# Side-chain replacements in a minibinder for prostaglandin E synthase 3

The target is prostaglandin E synthase 3.

Target sequence: MQPASAKWYDRRDYVFIEFCVEDSKDVNVNFEKLTFSCLRGSDNFKHLNEIDLFHCIDSNDCKHKRTDRSIFCCLRKGESGQSWPRLTKERAKLNWLSVDFNNWKDWEDDSDEDMSNFDHFSEDSQNSDDEKMPDLE

Starting binder sequence: SRLYEIRSQIPAWIIALAEGLMPLEIAIRRLRRKVERARSFAELEFVLDNVRYYLREYRISSYNSRRIIEVLMIAAKEQRKRLANQ

Folding the sequences together gives this model.
Amino acid sequence: MQPASAKWYDRRDYVFIEFCVEDSKDVNVNFEKLTFSCLRGSDNFKHLNEIDLFHCIDSNDCKHKRTDRSIFCCLRKGESGQSWPRLTKERAKLNWLSVDFNNWKDWEDDSDEDMSNFDHFSEDSQNSDDEKMPDLE
Amino acid sequence: SRLYEIRSQIPAWIIALAEGLMPLEIAIRRLRRKVERARSFAELEFVLDNVRYYLREYRISSYNSRRIIEVLMIAAKEQRKRLANQ
């Protein structure tokens, strides 16, 4: 059993996590204790991730969405506007976890659209092109 | 509130930098933007005070701290000019 690779980012009202498992089956996400499990579609290899989150979430207002490419989780923050320096309470480096810097940005410009972006997560890393427009420095 | 979010964001970004999770250039860009978007002299000083405090609190290297402060002081000079013209 191995943890699935995951990417995450921090927003004003939410934390988003993408578990990168293709053709997943038997997906289970427990938002009370953040645990993720699934079977890899090709060979039924079991993935299990146990995540002790940095800050509190409202577990009754969290969602996930499975696509053929991944499982995208939307975690409602227990305290809006509380910025997370990392996903996990422990500061240990996790080789399966990375930050999605394309989406980990100053939310002053984007908080109203976070749930809309959730509905479009199946289009990989392209959904925020307007929000990634670089300053010409 | 706006001040609450600044007080939450600045230490989070500085922690992420200290832990090697955020590249220096990204941290600089975000901190500079907070200076450039400060809406009052009081807010500008609040941003700068928090940056100074958390760079020290989380023991950011002298090299990284100098780079951050140099960029922010230039931006702050420009932002003070803009605020004075309001």

All structures and binding outcomes described here come from computation, and none has been measured.

## Trial 1: p.Arg30Phe and p.Tyr58Leu

Arg30, in binder helix 2, rests against target Trp104 and hydrogen-bonds to its backbone, while Tyr58, in helix 3, has no lasting contact with the target. Swapped into the starting design, these replacements are predicted to impair binding.

The variant cannot be placed reliably on the target, so its contacts offer no explanation. The starting sequence remains the working design.

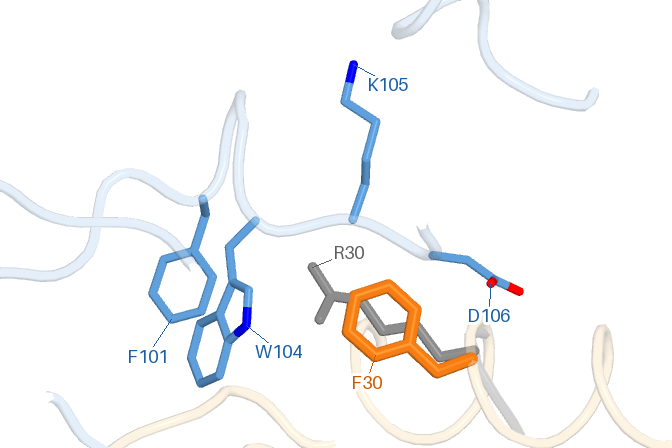
The p.Arg30Phe replacement, overlaid on the earlier design's pose, with the old side chain gray, the new one orange, and target Phe101, Trp104, Lys105 and Asp106 blue. Here and below, any dashes link polar atoms that lie close in one sampled model; the text follows the consensus of the predictions, so the two can differ.

## Trial 2: p.Trp13Leu and p.Arg30Phe

Trp13, in binder helix 1, only grazes target Ser83 and Asp106, and binder Arg30 again starts against target Trp104. Introducing this pair is expected to raise binding.

Binder Leu13 and Phe30 both settle against target Trp104, with Phe30 also reaching Lys105. A salt bridge to target Glu108 forms at binder Arg39 and disappears at binder Lys34. Nonpolar neighbors plausibly suit the target's tryptophan ring, although neither replacement is tested alone. Both enter the working design.

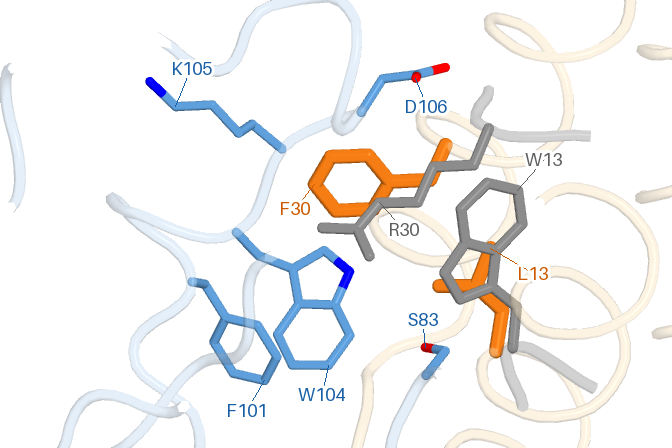
The p.Trp13Leu and p.Arg30Phe replacements with target Ser83, Phe101, Trp104, Lys105 and Asp106.

## Trial 3: p.Ile15Leu and p.Leu21Met

Ile15, in binder helix 1, lies against target Pro85. Leu21, in the following loop, brushes target Pro85, Arg86, Val99 and Phe101. The replacements are thought to leave the binder less able to bind.

Binder Leu15 still meets target Pro85, and Met21 reaches target Lys93. The contacts show no clear cause, though an altered fit on the proline or methionine's flexibility could carry a cost. Neither replacement is kept.

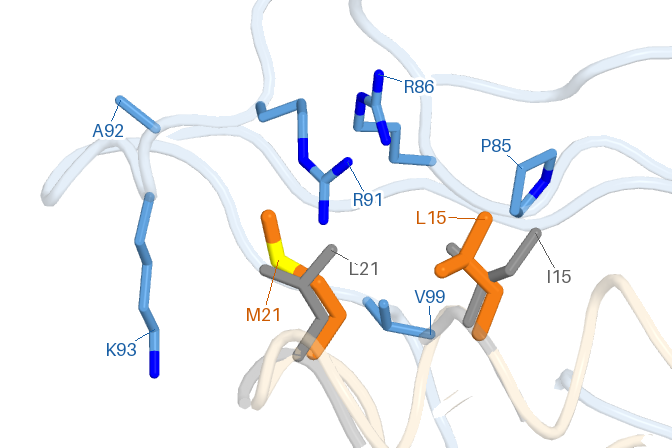
The p.Ile15Leu and p.Leu21Met replacements with target Pro85, Arg86, Arg91, Lys93 and Val99.

## Trial 4: p.Arg33Asn

Arg33, in binder helix 2, forms a salt bridge with target Asp109. With asparagine here, predicted engagement with the target remains about steady.

The shorter, neutral side chain hydrogen-bonds to target Asp106 instead, while binder Phe30 shifts its packing from target Trp104 to Asp106. One polar contact may compensate for another, suggesting that this salt bridge is dispensable. The working design retains Arg33.

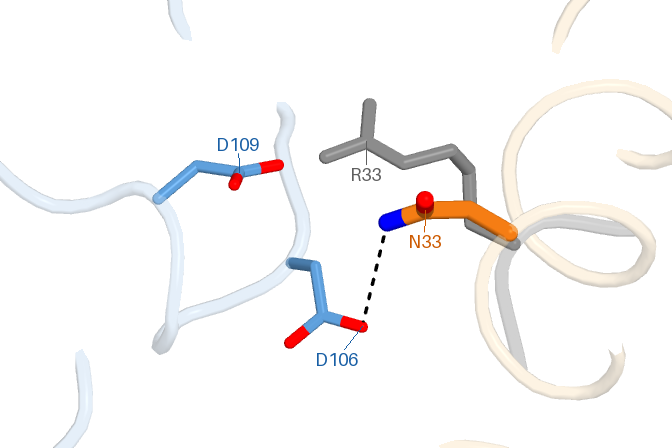
The p.Arg33Asn replacement with target Asp106 and Asp109.

## Trial 5: p.Ile15Ala and p.Leu21Ile

This trial shortens binder Ile15, which covers target Pro85, and moves the branch point of binder Leu21, which skims Arg86 and nearby target residues. As modeled, the pair appears to impair binding.

Binder Ile21 now leans on target Arg86, but Ala15 scarcely reaches the proline. Since variants with leucine and alanine at position 15 both fall behind, isoleucine's shape may matter, though each also changes position 21. The working design stays as it is.

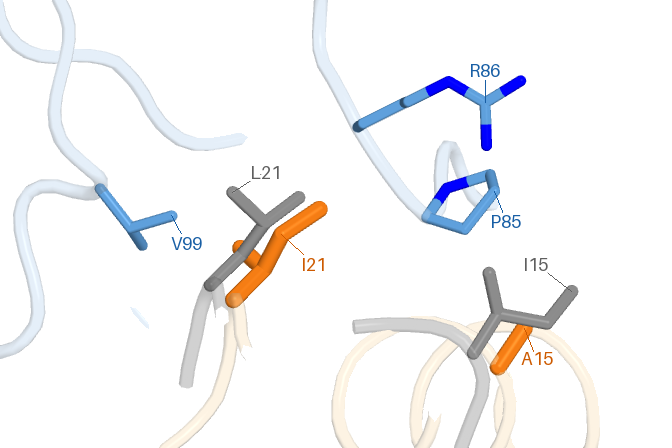
The p.Ile15Ala and p.Leu21Ile replacements with target Pro85, Arg86 and Val99.

## Trial 6: p.Ile26Val and p.Phe30Tyr

In binder helix 2, Ile26 touches target Phe101, and Phe30 lies across target Trp104 and Lys105. Against the target, this variant is predicted to perform worse than the working design.

Both new residues keep those partners, and Tyr30 adds hydrogen bonds to the target backbone at Phe101 and Trp104. A hydroxyl must give up water to make such bonds, so it may gain little, and the smaller valine may pack less fully. Either could be responsible, and both are dropped.

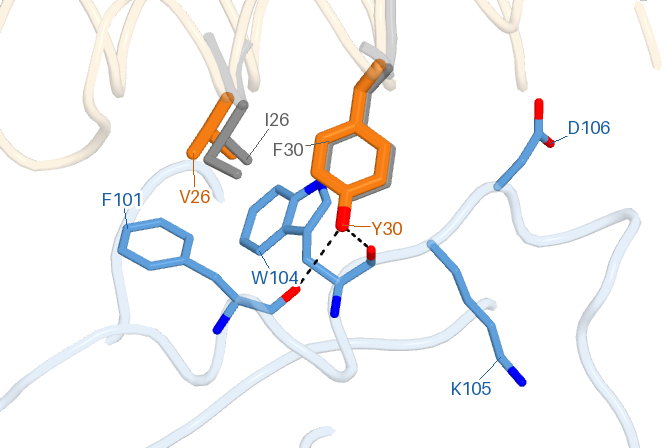
The p.Ile26Val and p.Phe30Tyr replacements with target Phe101, Trp104, Lys105 and Asp106.

## Trial 7: p.Ala16Ser and p.Tyr58Leu

Ala16, in binder helix 1, makes glancing contact with target Pro85, and binder Tyr58 has no regular partner on the target. Swapped into the working design, the pair boosts predicted binding.

Ser16 hydrogen-bonds to the backbone of target Pro85, while Leu58 stays out of the interface. The gain could reflect that bond or an indirect effect through binder helix 3, and this trial cannot separate them. Both replacements are carried forward.

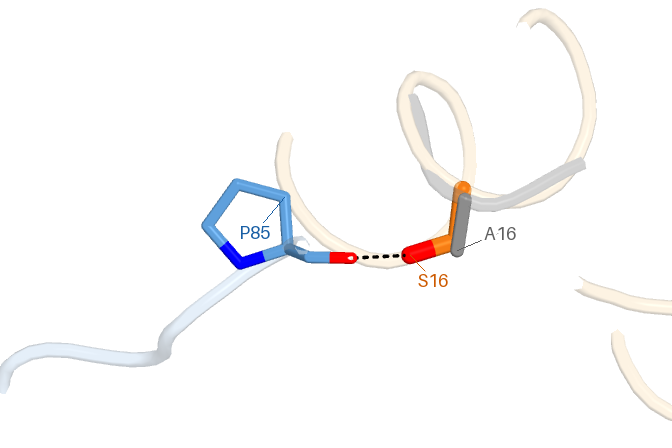
The p.Ala16Ser replacement beside target Pro85.

## Trial 8: p.Arg2Lys and p.Glu19Ser

These residues sit at opposite ends of binder helix 1, where Arg2 forms a salt bridge with target Glu108 and Glu19 pairs with target Arg86 and Arg91. Introducing the replacements is expected to lower binding sharply.

Lys2 preserves its salt bridge, but Ser19 has no stable partner, and binder Phe30 slips off target Trp104. Removing the negative charge that faces the target's arginines is the likeliest cause, although it is not isolated here. Neither replacement is kept.

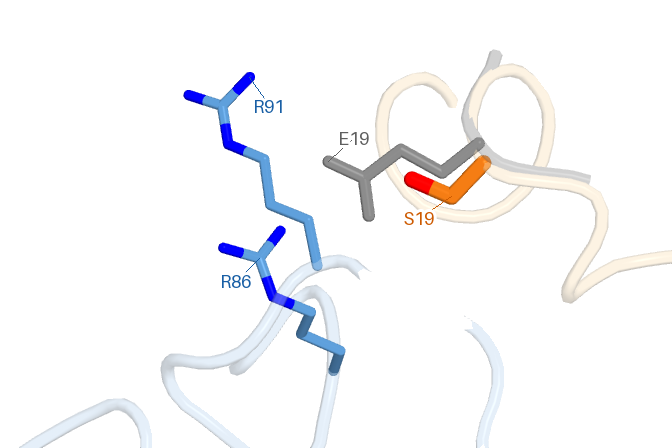
The p.Glu19Ser replacement with target Arg86 and Arg91.

## Trial 9: p.Ala12Met and p.Arg39His

Ala12, in binder helix 1, nestles against target Ser83 and Pro85. Arg39, in a binder loop, pairs with target Glu108. This variant is thought to be far less able to bind.

No dependable bound arrangement emerges, so any reason is tentative. Methionine may be too large for the space alanine occupies, and a mostly neutral histidine is a poor substitute in a salt bridge. The working design is unchanged.

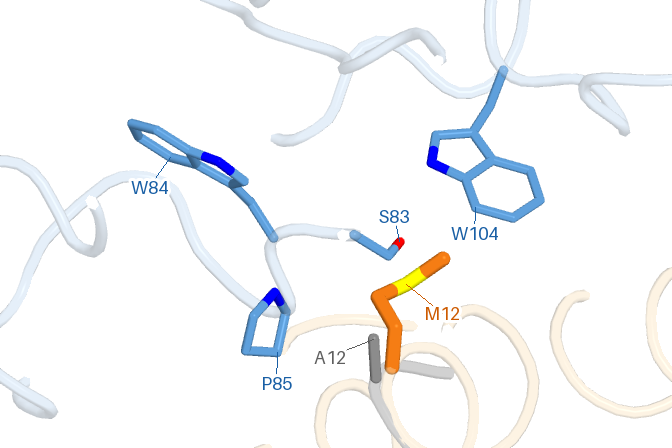
The p.Ala12Met replacement with target Ser83, Trp84, Pro85 and Trp104.

## Trial 10: p.Lys34Ile

Lys34, in binder helix 2, forms a salt bridge with target Asp106. With isoleucine in its place, modeled engagement with the target fades.

Ile34 makes no sustained contact, although binder Arg37 now presses against target Asp106. This acidic stretch of the target probably prefers a long, positive side chain to a branched hydrocarbon at this position. Lys34 stays.

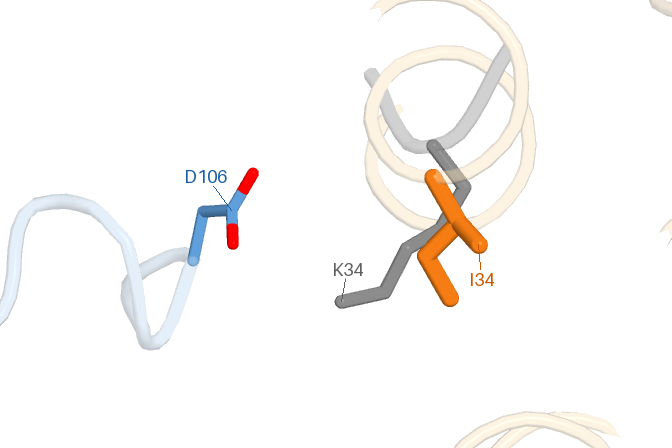
The p.Lys34Ile replacement beside target Asp106.

## Trial 11: p.Pro11Glu and p.Arg52Tyr

Neither Pro11, in binder helix 1, nor Arg52, in helix 3, consistently touches the target. Modeled together, their replacements appear to enhance binding greatly.

The new residues also stay clear of the target. Binder Gln9, however, gains hydrogen bonds to the backbone of target Lys105 and Trp107, while binder Tyr4 loses its hydrogen bond to target Glu79 and binder Arg37 its salt bridge to target Asp106.

Proline lacks the backbone amide hydrogen that a regular helix uses, so removing it may let helix 1 present Gln9 more favorably. Tyr52 could also contribute through the binder's fold. Both replacements join the working design.

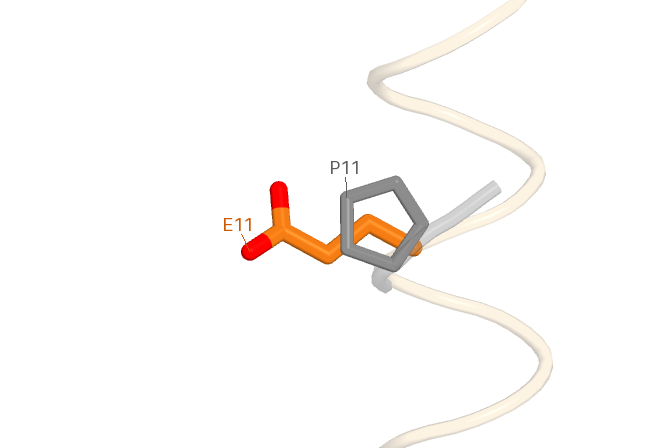
The p.Pro11Glu replacement, with no target residue near enough to draw.

## Trial 12: p.Ser16Ala

Binder Ser16, hydrogen-bonded to the backbone of target Pro85, returns to alanine. Against the target, the variant is predicted to perform on par with the working design.

The bond disappears, leaving only a faint touch on the proline, so it seems to add little in this setting. That hints that p.Tyr58Leu mattered in trial 7, although the binder has since changed and the same replacement was part of the setback in trial 1. Ser16 is retained.

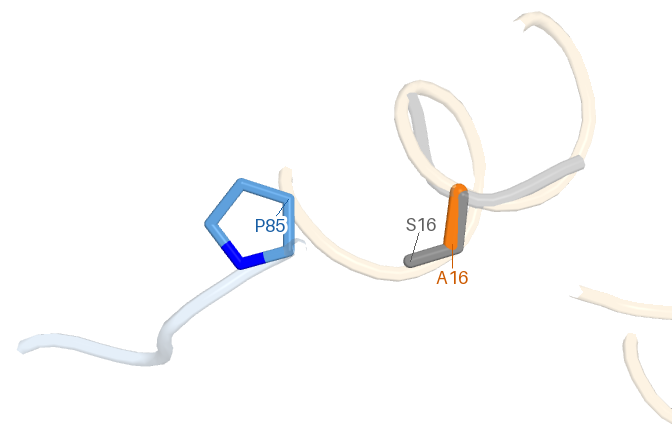
The p.Ser16Ala replacement beside target Pro85.

## Trial 13: p.Ala12Leu and p.Ile26Leu

Binder Ala12 fits against target Ser83 and Pro85, and binder Ile26 against target Phe101. Swapped into the working design, the leucines severely impair predicted binding.

The binder's position on the target becomes uncertain, as it did with methionine at position 12. Crowding there is a plausible shared cause, though the altered branching at position 26 cannot be excluded. Both replacements are set aside.

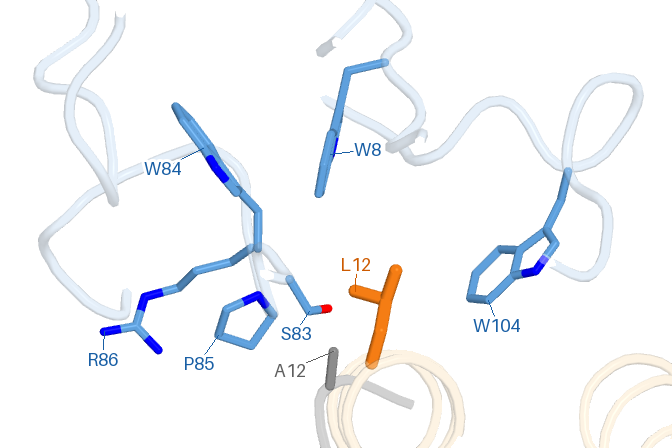
The p.Ala12Leu replacement with target Trp8, Ser83, Trp84, Pro85, Arg86 and Trp104.

## Trial 14: p.Leu13Met

Leu13, in binder helix 1, rests on target Trp104. Introducing methionine is expected to raise binding.

Met13 keeps that partner, and contacts appear elsewhere: binder Leu21 meets target Arg86, binder Met22 meets target Val99, and binder Arg29 hydrogen-bonds to the backbone of target Phe101. Binder Arg33 loses its packing against target Asp106. The unbranched methionine may adapt better to the tryptophan ring, letting neighboring parts of the binder settle closer. It is carried forward.

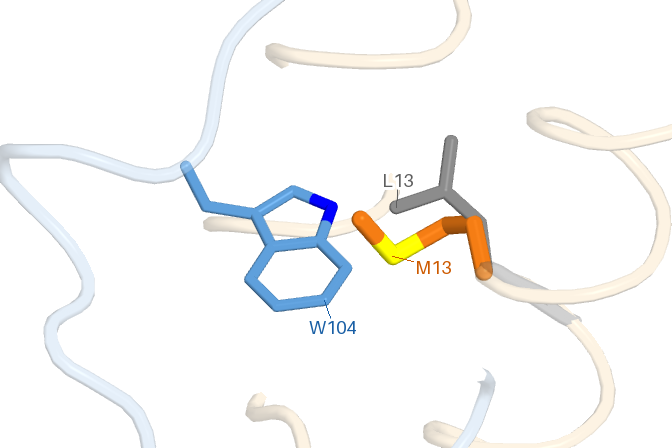
The p.Leu13Met replacement beside target Trp104.

## Trial 15: p.Ala12Ser and p.Glu19Asp

Binder Ala12 sits against target Ser83 and Pro85, while binder Glu19 pairs with target Arg86 and lies along Arg91. These modest chemical changes are thought to leave the binder much less able to bind.

Ser12 adds hydrogen bonds to target Ser83 and the Trp84 backbone, and Asp19 forms salt bridges with both arginines. Yet binder Gln9 loses its bonds to the target backbone, and binder Leu21 leaves target Arg86. Accommodating a hydroxyl or a shorter acid may shift the helix at the expense of other contacts. Neither replacement is kept.

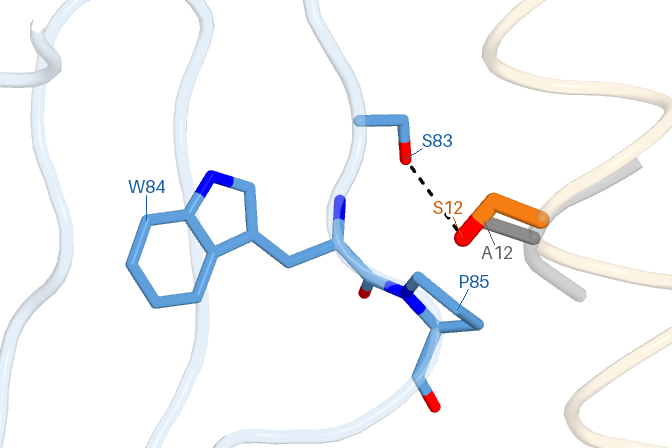
The p.Ala12Ser replacement with target Ser83, Trp84 and Pro85.

## Trial 16: p.Ala12Val

Here binder Ala12, tucked against target Ser83 and Pro85, changes alone. The variant's predicted engagement with the target falls steeply.

Val12 keeps those partners and adds target Trp84. Farther along the binder helix, though, Ser16 loses its hydrogen bond and Glu19 loses its hold on target Arg86 and Arg91. The added bulk probably wedges the helix away, consistent with the poor showing of every variant that enlarges position 12. Ala12 stays.

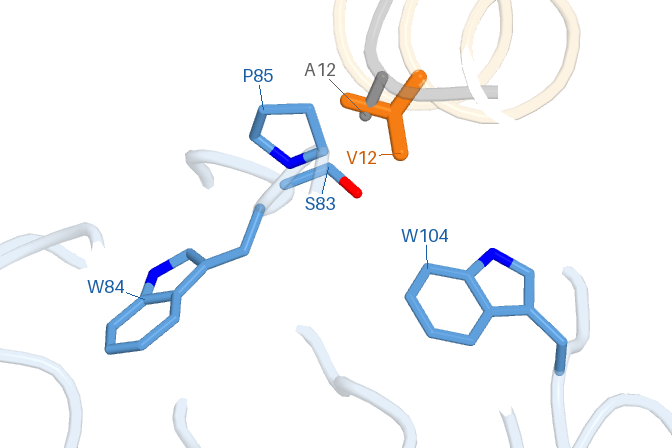
The p.Ala12Val replacement with target Ser83, Trp84, Pro85 and Trp104.

## The resulting design

The best design overall is the working design from trial 14, which is predicted to bind far better than the start. Relative to the starting sequence, it carries p.Pro11Glu, p.Trp13Met, p.Ala16Ser, p.Arg30Phe, p.Arg52Tyr and p.Tyr58Leu.

Final binder sequence: SRLYEIRSQIEAMIISLAEGLMPLEIAIRFLRRKVERARSFAELEFVLDNVYYYLRELRISSYNSRRIIEVLMIAAKEQRKRLANQ

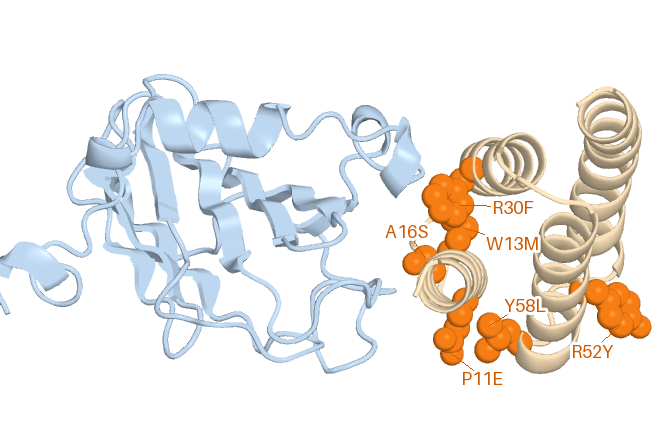
The whole final complex, with the target pale blue, the binder pale orange, and side chains that differ from the start as orange spheres.

## What the predictions favor for this target

Against target Ser83 to Pro85, the predictions favor a closely fitting helix with alanine at binder position 12 and probably isoleucine at 15. They also favor nonpolar cover for target Phe101 and Trp104, supplied by binder Met13, Ile26 and Phe30, alongside the untested Met22 and Pro23.

Complementary charges flank this patch. Binder Glu19 faces target Arg86 and Arg91, while binder Arg2, Lys34, Arg37 and Arg39 face the acidic group of target Asp106, Glu108 and Asp109. There is some latitude at binder position 33, which accepts asparagine, and at 16, which accepts alanine or serine. Outside the interface, binder Glu11 and Tyr52 are favored as a pair, possibly because they help Gln9 reach the target backbone.

The predictions argue against enlarging binder Ala12 or making Lys34 hydrophobic and, less directly, against shortening or neutralizing Glu19 or keeping proline within helix 1. They also caution against choosing a replacement for its new hydrogen bonds alone, without checking what happens across the rest of the interface.